The target was a STAS-like domain-containing protein from Lactococcus.

Target sequence: MIVELTFKKSLSALAGYSYGEDIYTQQVESKLSNMTVGDKIIIKIPGHIEYLASSFVQGFFSKLIEKIGFTGIEKYVDIESSNENITKENVISKLFEGTRN

Starting antibody Fv, with heavy (HC) and light (LC) chains each numbered sequentially: VH: DVQLQESGPSLVKPSQTLSLTCSVTGDSMKFTKWSWIRKFPGNRLEYMGYVFFDGDTYYNPSLKSRISITRDTSKNQYYLDLNSVTTEDTATYYCANGQLHYWGQGTLVTVSA VL: DIVLTQSPATLSVTPGNSVSLSCRASQSVKNVLHWYQQKSHESPRLLIKYISRRASGIPSRFRGRGRGTRFRLSINSVETEDFGMYFCQQTLGGLVTFGGGTKLEIK

Here is the predicted structure of the unmutated complex.
Amino acid sequence: MIVELTFKKSLSALAGYSYGEDIYTQQVESKLSNMTVGDKIIIKIPGHIEYLASSFVQGFFSKLIEKIGFTGIEKYVDIESSNENITKENVISKLFEGTRN
Amino acid sequence: DVQLQESGPSLVKPSQTLSLTCSVTGDSMKFTKWSWIRKFPGNRLEYMGYVFFDGDTYYNPSLKSRISITRDTSKNQYYLDLNSVTTEDTATYYCANGQLHYWGQGTLVTVSA
Amino acid sequence: DIVLTQSPATLSVTPGNSVSLSCRASQSVKNVLHWYQQKSHESPRLLIKYISRRASGIPSRFRGRGRGTRFRLSINSVETEDFGMYFCQQTLGGLVTFGGGTKLEIK
């Protein structure tokens, strides 16, 4: 299953935990009912997005992690972008980044 | 909201198989991970394992030879089978969603002759 | 296995006072450390996720802090509804593990 995320063309960086949650709810959540056995989710991030803050990534994945855990994210979710710096490994690593004061 | 409810026997004899059902309402089992956890007398919690929506499983290594977790998506249920029980398996058994945000009420299972 | 050690085992407090509960991991759990409350005859309830993020509906008197291997749950001005068991939990590894718990009881 392919989910093509869309953002305002003026945005080149994604940040904010609540913004991440909103994007998931608005663009991903309803499509999960169409999943079948053997499917993966391929999340496509448009090429004009150059950076994803850890807050955005953590908010975006928060509800999905509640459903399938970190192991499920690793197994069933792929991330693609025409921007070579946006990879599954880079995005997934941000889930484990701590908060600093 | 998601609700989970455990059902099954409250008393099991040693050497038998403990079998429990978790019924899920308020969500489908599509694209989901479902867990079993138990609490022993003395308040120690043990994670037992999970099943994914596609039937793939993970088991606590301490239980791997005795445990089976299965699901039936058409009934929105998933199941725990624990073989060859002893009195050490006496515990309150909980079903829960993937990251343990939603828990069932728990069911006490006593293993006694 | 990642072992989580909680201390103290029991903590007696008069309502209105503040407390701090400790959880120590045998190895780094990065940010995937969570706290649960379990009152008598109830199921565990998620309080704090990812060290410091309160779950929905959790009062601001609950605060989590820490990093790496050392974590604390603080409860400012304990209320009568706060008495019960508190567990830390890690989900970094393939196997989910829980701490042994701290019982918070009325003094």

Every structure and binding effect described here was computed, and none was measured.

## HC F53→W

Replacing HC F53 with tryptophan in CDR-H2 brought a predicted gain. The phenylalanine had only grazed target T36 and V37, whereas tryptophan packed against both and against M35. HC K30 also settled against target S33. The larger ring probably covered this loop better, and the variant became the parent.

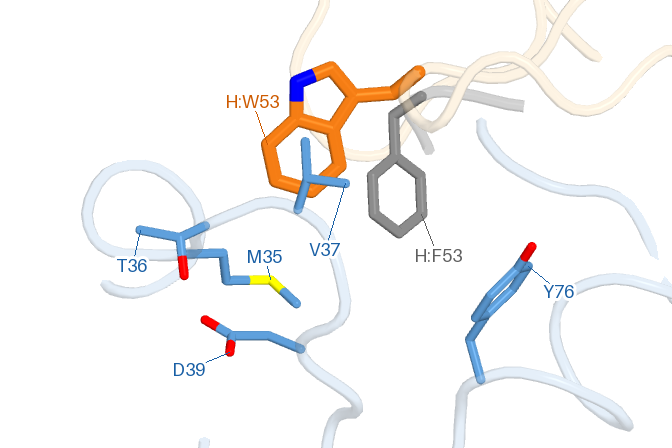
HC F53→W near target M35, T36 and V37, with the old side chain gray, the new one orange and target residues blue. The close-ups each come from a single predicted structure, whose polar contacts are dashed; the description keeps to bonds found in a majority of the models.

## LC S52→R

With LC S52→R, predicted binding was essentially unchanged. This CDR-L2 serine had no steady target contact, and arginine only brushed the target's tail at T99 and N101. The parent stayed.

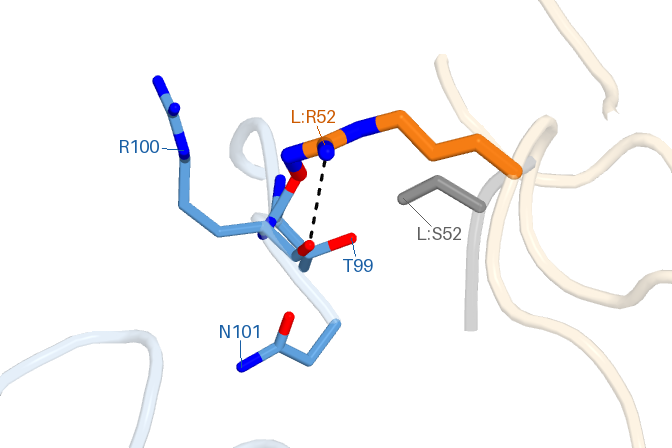
LC S52→R beside target T99, R100 and N101.

## HC F52→K and LC T91→S

Together, HC F52→K and LC T91→S caused a large predicted loss, leaving no reliable model of the complex. HC F52 had packed against target I68 and Y76, while LC T91 had scarcely reached target F70. Putting a charge on that nonpolar contact seems the likelier cause, though neither substitution was tried alone.

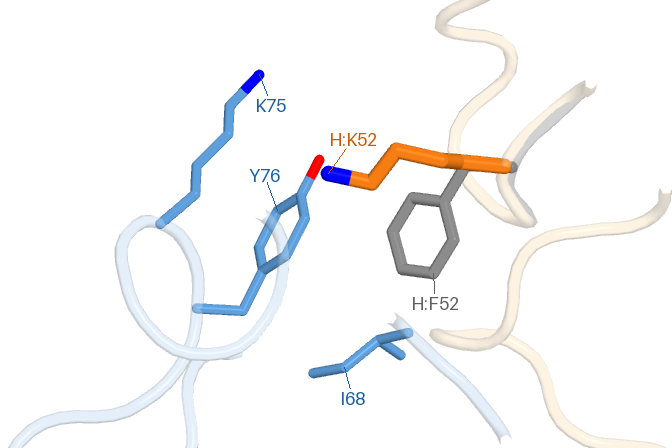
HC F52→K, overlaid on the parent's pose, near target I68, K75 and Y76.

## LC N31→H and LC T91→N

Pairing LC N31→H with LC T91→N produced a predicted gain. In CDR-L1, histidine gave up asparagine's hydrogen bond to the target L95 backbone, but kept the packing on F96 and added T99. LC position 91 still only skimmed target F70.

Elsewhere, LC R53 gained a hydrogen bond to target Y17, while LC V32 left target F96 and HC Q99 left target G69. The ring's wider contact may have helped, but the credit could not be divided. Both substitutions were carried forward.

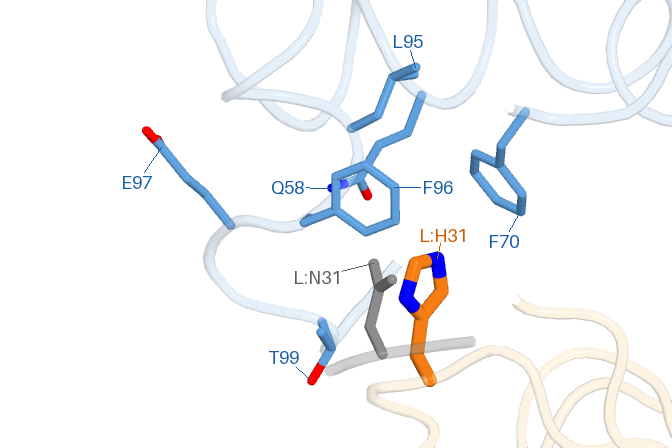
LC N31→H near target F70, L95, F96 and T99.

## HC K33→G and HC L100→P

A large predicted loss followed HC K33→G with HC L100→P. The CDR-H1 lysine had packed on target I68 and hydrogen-bonded to its backbone and to T71. Glycine retained only a backbone bond to target K67.

HC position 100 made no steady contact either way, but neighboring HC Q99 lost its packing and backbone bond with target E66. Proline may have distorted CDR-H3, so either substitution could have contributed.

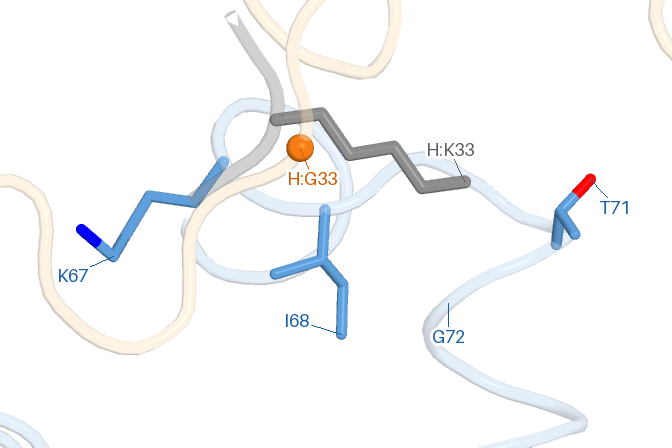
HC K33→G near target K67, I68, T71 and G72.

## HC M29→K

HC M29→K also led to a large predicted loss. Neither residue steadily touched the target, and the small shifts around target I65 and K67 did not explain the result. Methionine may have supported CDR-H1 from within, where a charge would be poorly tolerated.

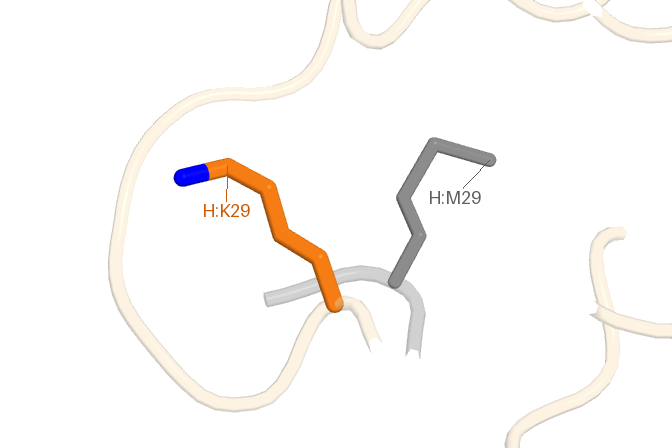
HC M29→K, with no target residue close enough to draw.

## HC T32→W and HC H101→Y

The variant carrying HC T32→W and HC H101→Y showed a predicted loss. Tryptophan packed on target E66 and K67 but lacked threonine's hydrogen bond to K67. Tyrosine packed on target E66, as histidine had. HC N97 and Y102 gained hydrogen bonds to that glutamate, while HC Q99 lost its backbone bond. The added bulk may have disturbed the fit against this helix.

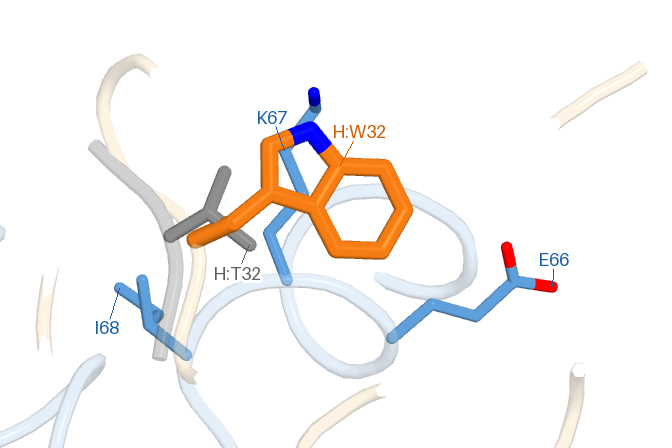
HC T32→W beside target E66, K67 and I68.

## HC F31→Y

For HC F31→Y, the predicted loss was large, and no dependable binding pose emerged. The CDR-H1 phenylalanine had nestled among target M35, I41, L64, I68 and Y76. Tyrosine adds only a hydroxyl, but burying one in a snug, oily pocket probably meant both crowding and the cost of stripping away its water.

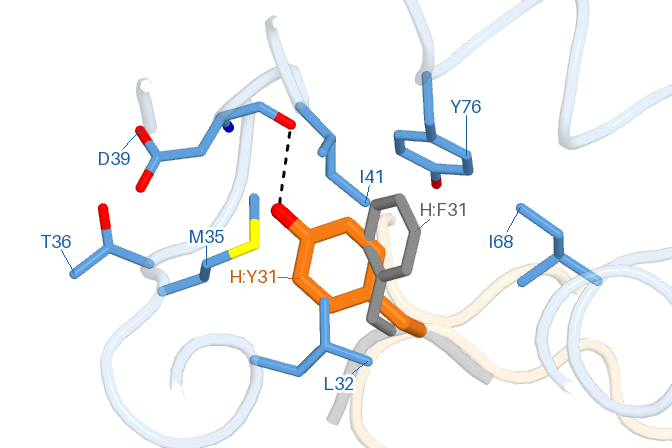
HC F31→Y among target L32, M35, I41, I68 and Y76.

## LC N91→D

Changing LC N91 to aspartate in CDR-L3 resulted in a predicted loss. Asparagine's faint contact with target F70 disappeared, as did LC K30's packing on target F96. The two side chains are nearly the same shape, which suggests that the negative charge was the difficulty.

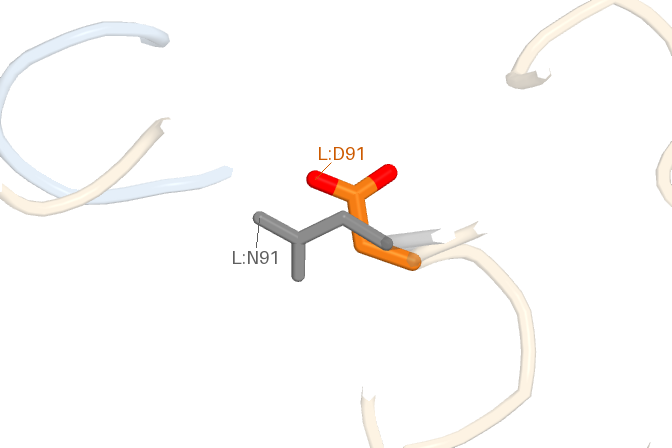
LC N91→D, with no target residue within drawing range.

## HC F31→L and HC D54→S

Combining HC F31→L with HC D54→S gave a predicted loss. Leucine kept target M35, I41 and L64 and reached L32, but lost I68 and Y76. Serine preserved the hydrogen bond to target Y76 and added packing there, while HC T32 lost its hold on target K67. Leucine may have filled the pocket less completely, although its effect was not isolated.

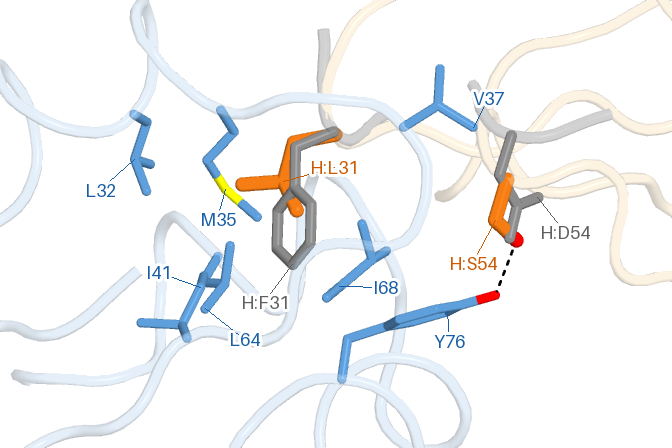
HC F31→L and HC D54→S near target M35, I41, L64, I68 and Y76.

## LC G94→D

LC G94→D yielded a predicted gain. Where this CDR-L3 glycine had made no steady contact, aspartate packed against target T71 and hydrogen-bonded to it. LC H31 also reached target F70. These additions apparently outweighed losing HC D54's bond to target Y76 and HC Q99's packing on target I65. This variant became the parent.

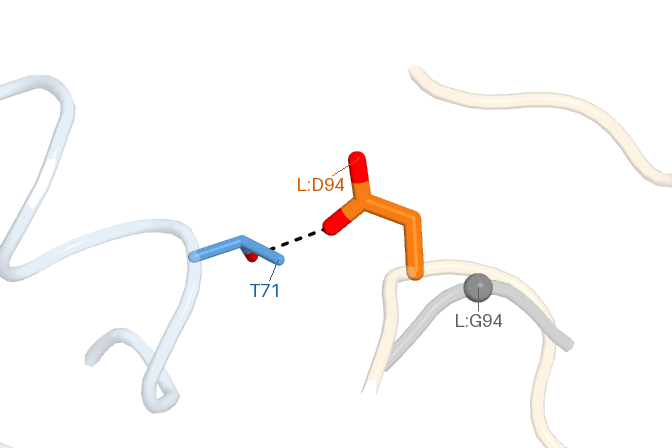
LC G94→D beside target T71.

## HC W53→V

The substitution HC W53→V incurred a large predicted loss. Tryptophan had covered target M35, T36 and V37, but valine only grazed V37. HC K30 lost its packing on target S33 and its bond to the M35 backbone. Tryptophan, phenylalanine and valine together suggested that this site rewarded a broad side chain with enough reach.

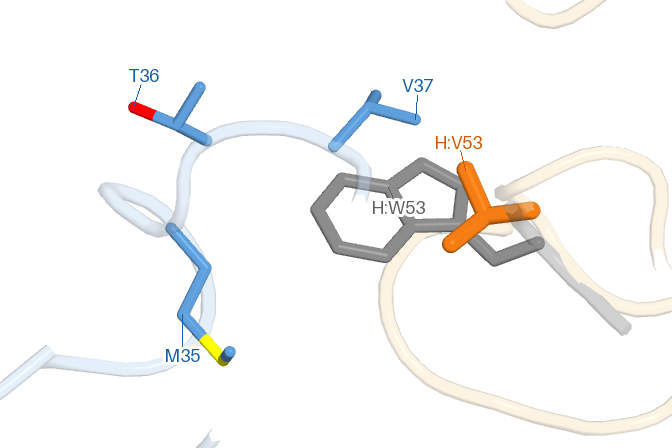
HC W53→V near target M35, T36 and V37.

## LC R53→W

LC R53→W made no appreciable difference to predicted binding. Arginine's hydrogen bond to target Y17 gave way to a glancing contact with N101, and HC H101 gained packing on target E66. The Y17 bond appeared dispensable, but the parent was retained.

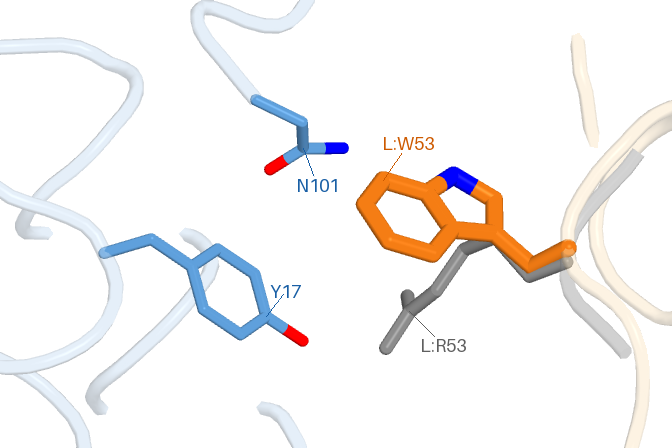
LC R53→W near target Y17 and N101.

## HC T32→G

Predicted binding held about level with HC T32→G. Glycine surrendered the hydrogen bond and packing with target K67, and HC K30 lost its contacts with target S33 and M35. Meanwhile, HC D27 formed a salt bridge with target K67, and HC F31 added packing on target L32 and K67. These rearrangements may have compensated. The parent kept its threonine.

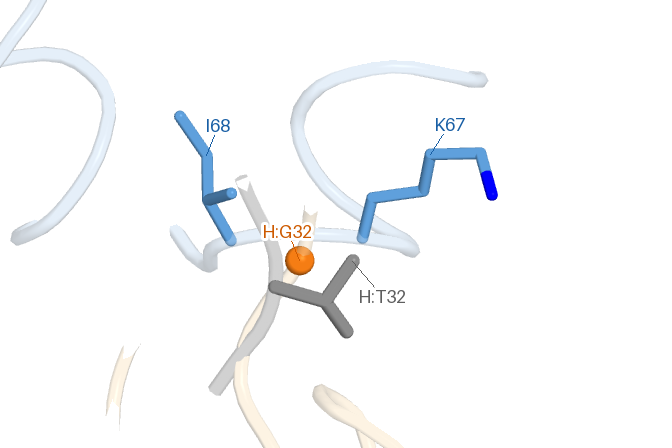
HC T32→G beside target K67 and I68.

## HC F52→W

Enlarging HC F52 to tryptophan came with a predicted loss. The new ring kept target I68 and Y76 and added G72 and K75. However, HC T32 exchanged its packing and side-chain bond with target K67 for a bond to that residue's backbone, and HC K30 left target S33. The wider ring may have nudged CDR-H1 out of place.

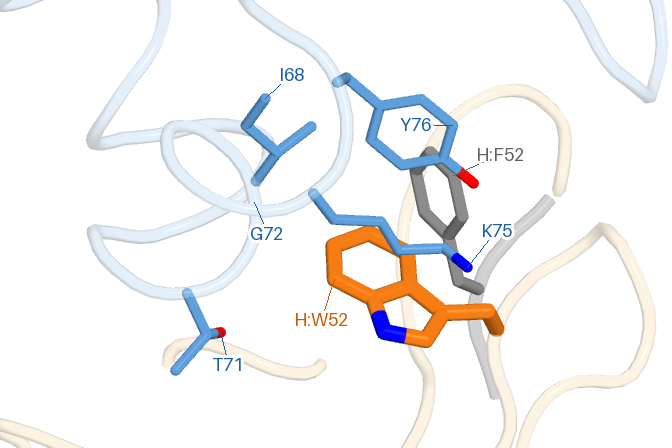
HC F52→W near target I68, G72, K75 and Y76.

## HC T32→K

HC T32→K registered a predicted loss. Lysine still packed on target K67, but replaced a hydrogen bond with two positive charges close together. Repulsion was a plausible cause, since uncharged glycine had lost the same bond without a comparable penalty.

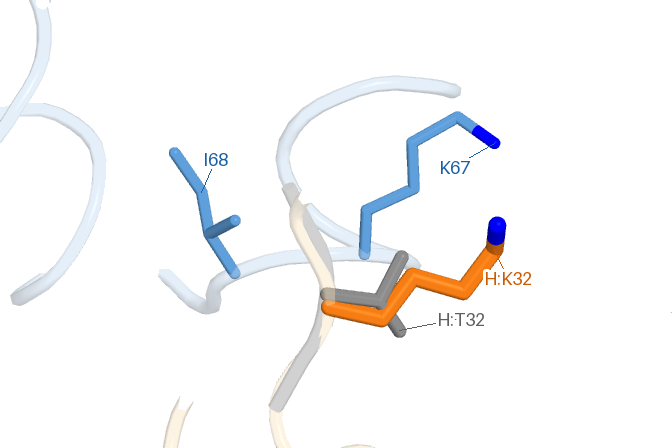
HC T32→K beside target K67 and I68.

## The final design

The best design carried HC F53→W, LC N31→H, LC T91→N and LC G94→D. It showed a large predicted gain over the start, with a confidently modelled interface.

Final sequence: VH: DVQLQESGPSLVKPSQTLSLTCSVTGDSMKFTKWSWIRKFPGNRLEYMGYVFWDGDTYYNPSLKSRISITRDTSKNQYYLDLNSVTTEDTATYYCANGQLHYWGQGTLVTVSA VL: DIVLTQSPATLSVTPGNSVSLSCRASQSVKHVLHWYQQKSHESPRLLIKYISRRASGIPSRFRGRGRGTRFRLSINSVETEDFGMYFCQQNLGDLVTFGGGTKLEIK

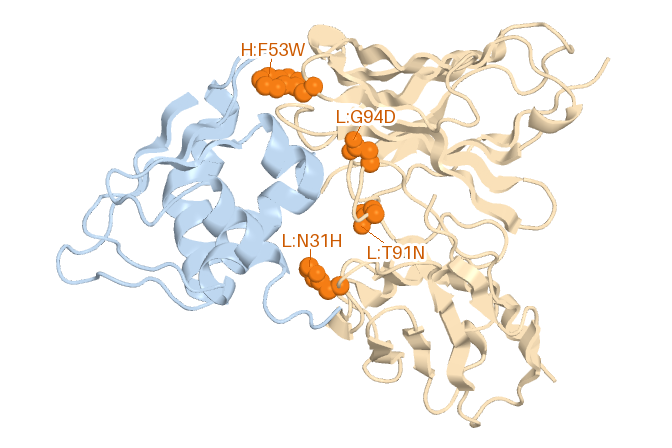
The final complex, with the target pale blue, the binder pale orange and side chains that differ from the start as orange spheres.

On the heavy chain, the predictions favor phenylalanine at 31, in the pocket lined by target M35, I41, L64, I68 and Y76. They favor another phenylalanine at HC 52, against target I68 and Y76, and a broad tryptophan at HC 53, over target M35 to V37. HC position 32 seems to suit a small, uncharged residue beside target K67. The best model also keeps HC K33 bonded to target K67, I68 and T71, and HC D56 paired with target K75.

On the light chain, they favor aspartate at 94 to engage target T71, and histidine at 31, tested only together with LC N91, against target F70, F96 and T99. LC positions 52 and 53 appear more permissive.

The predictions argue against a hydroxyl on the HC 31 ring, extra bulk at HC 52, a small residue at HC 53, lysine at HC 29 or 32, and aspartate at LC 91. Overall, they favor closely fitted aromatic rings on the target's nonpolar patches, with charges placed where they meet a suitable partner.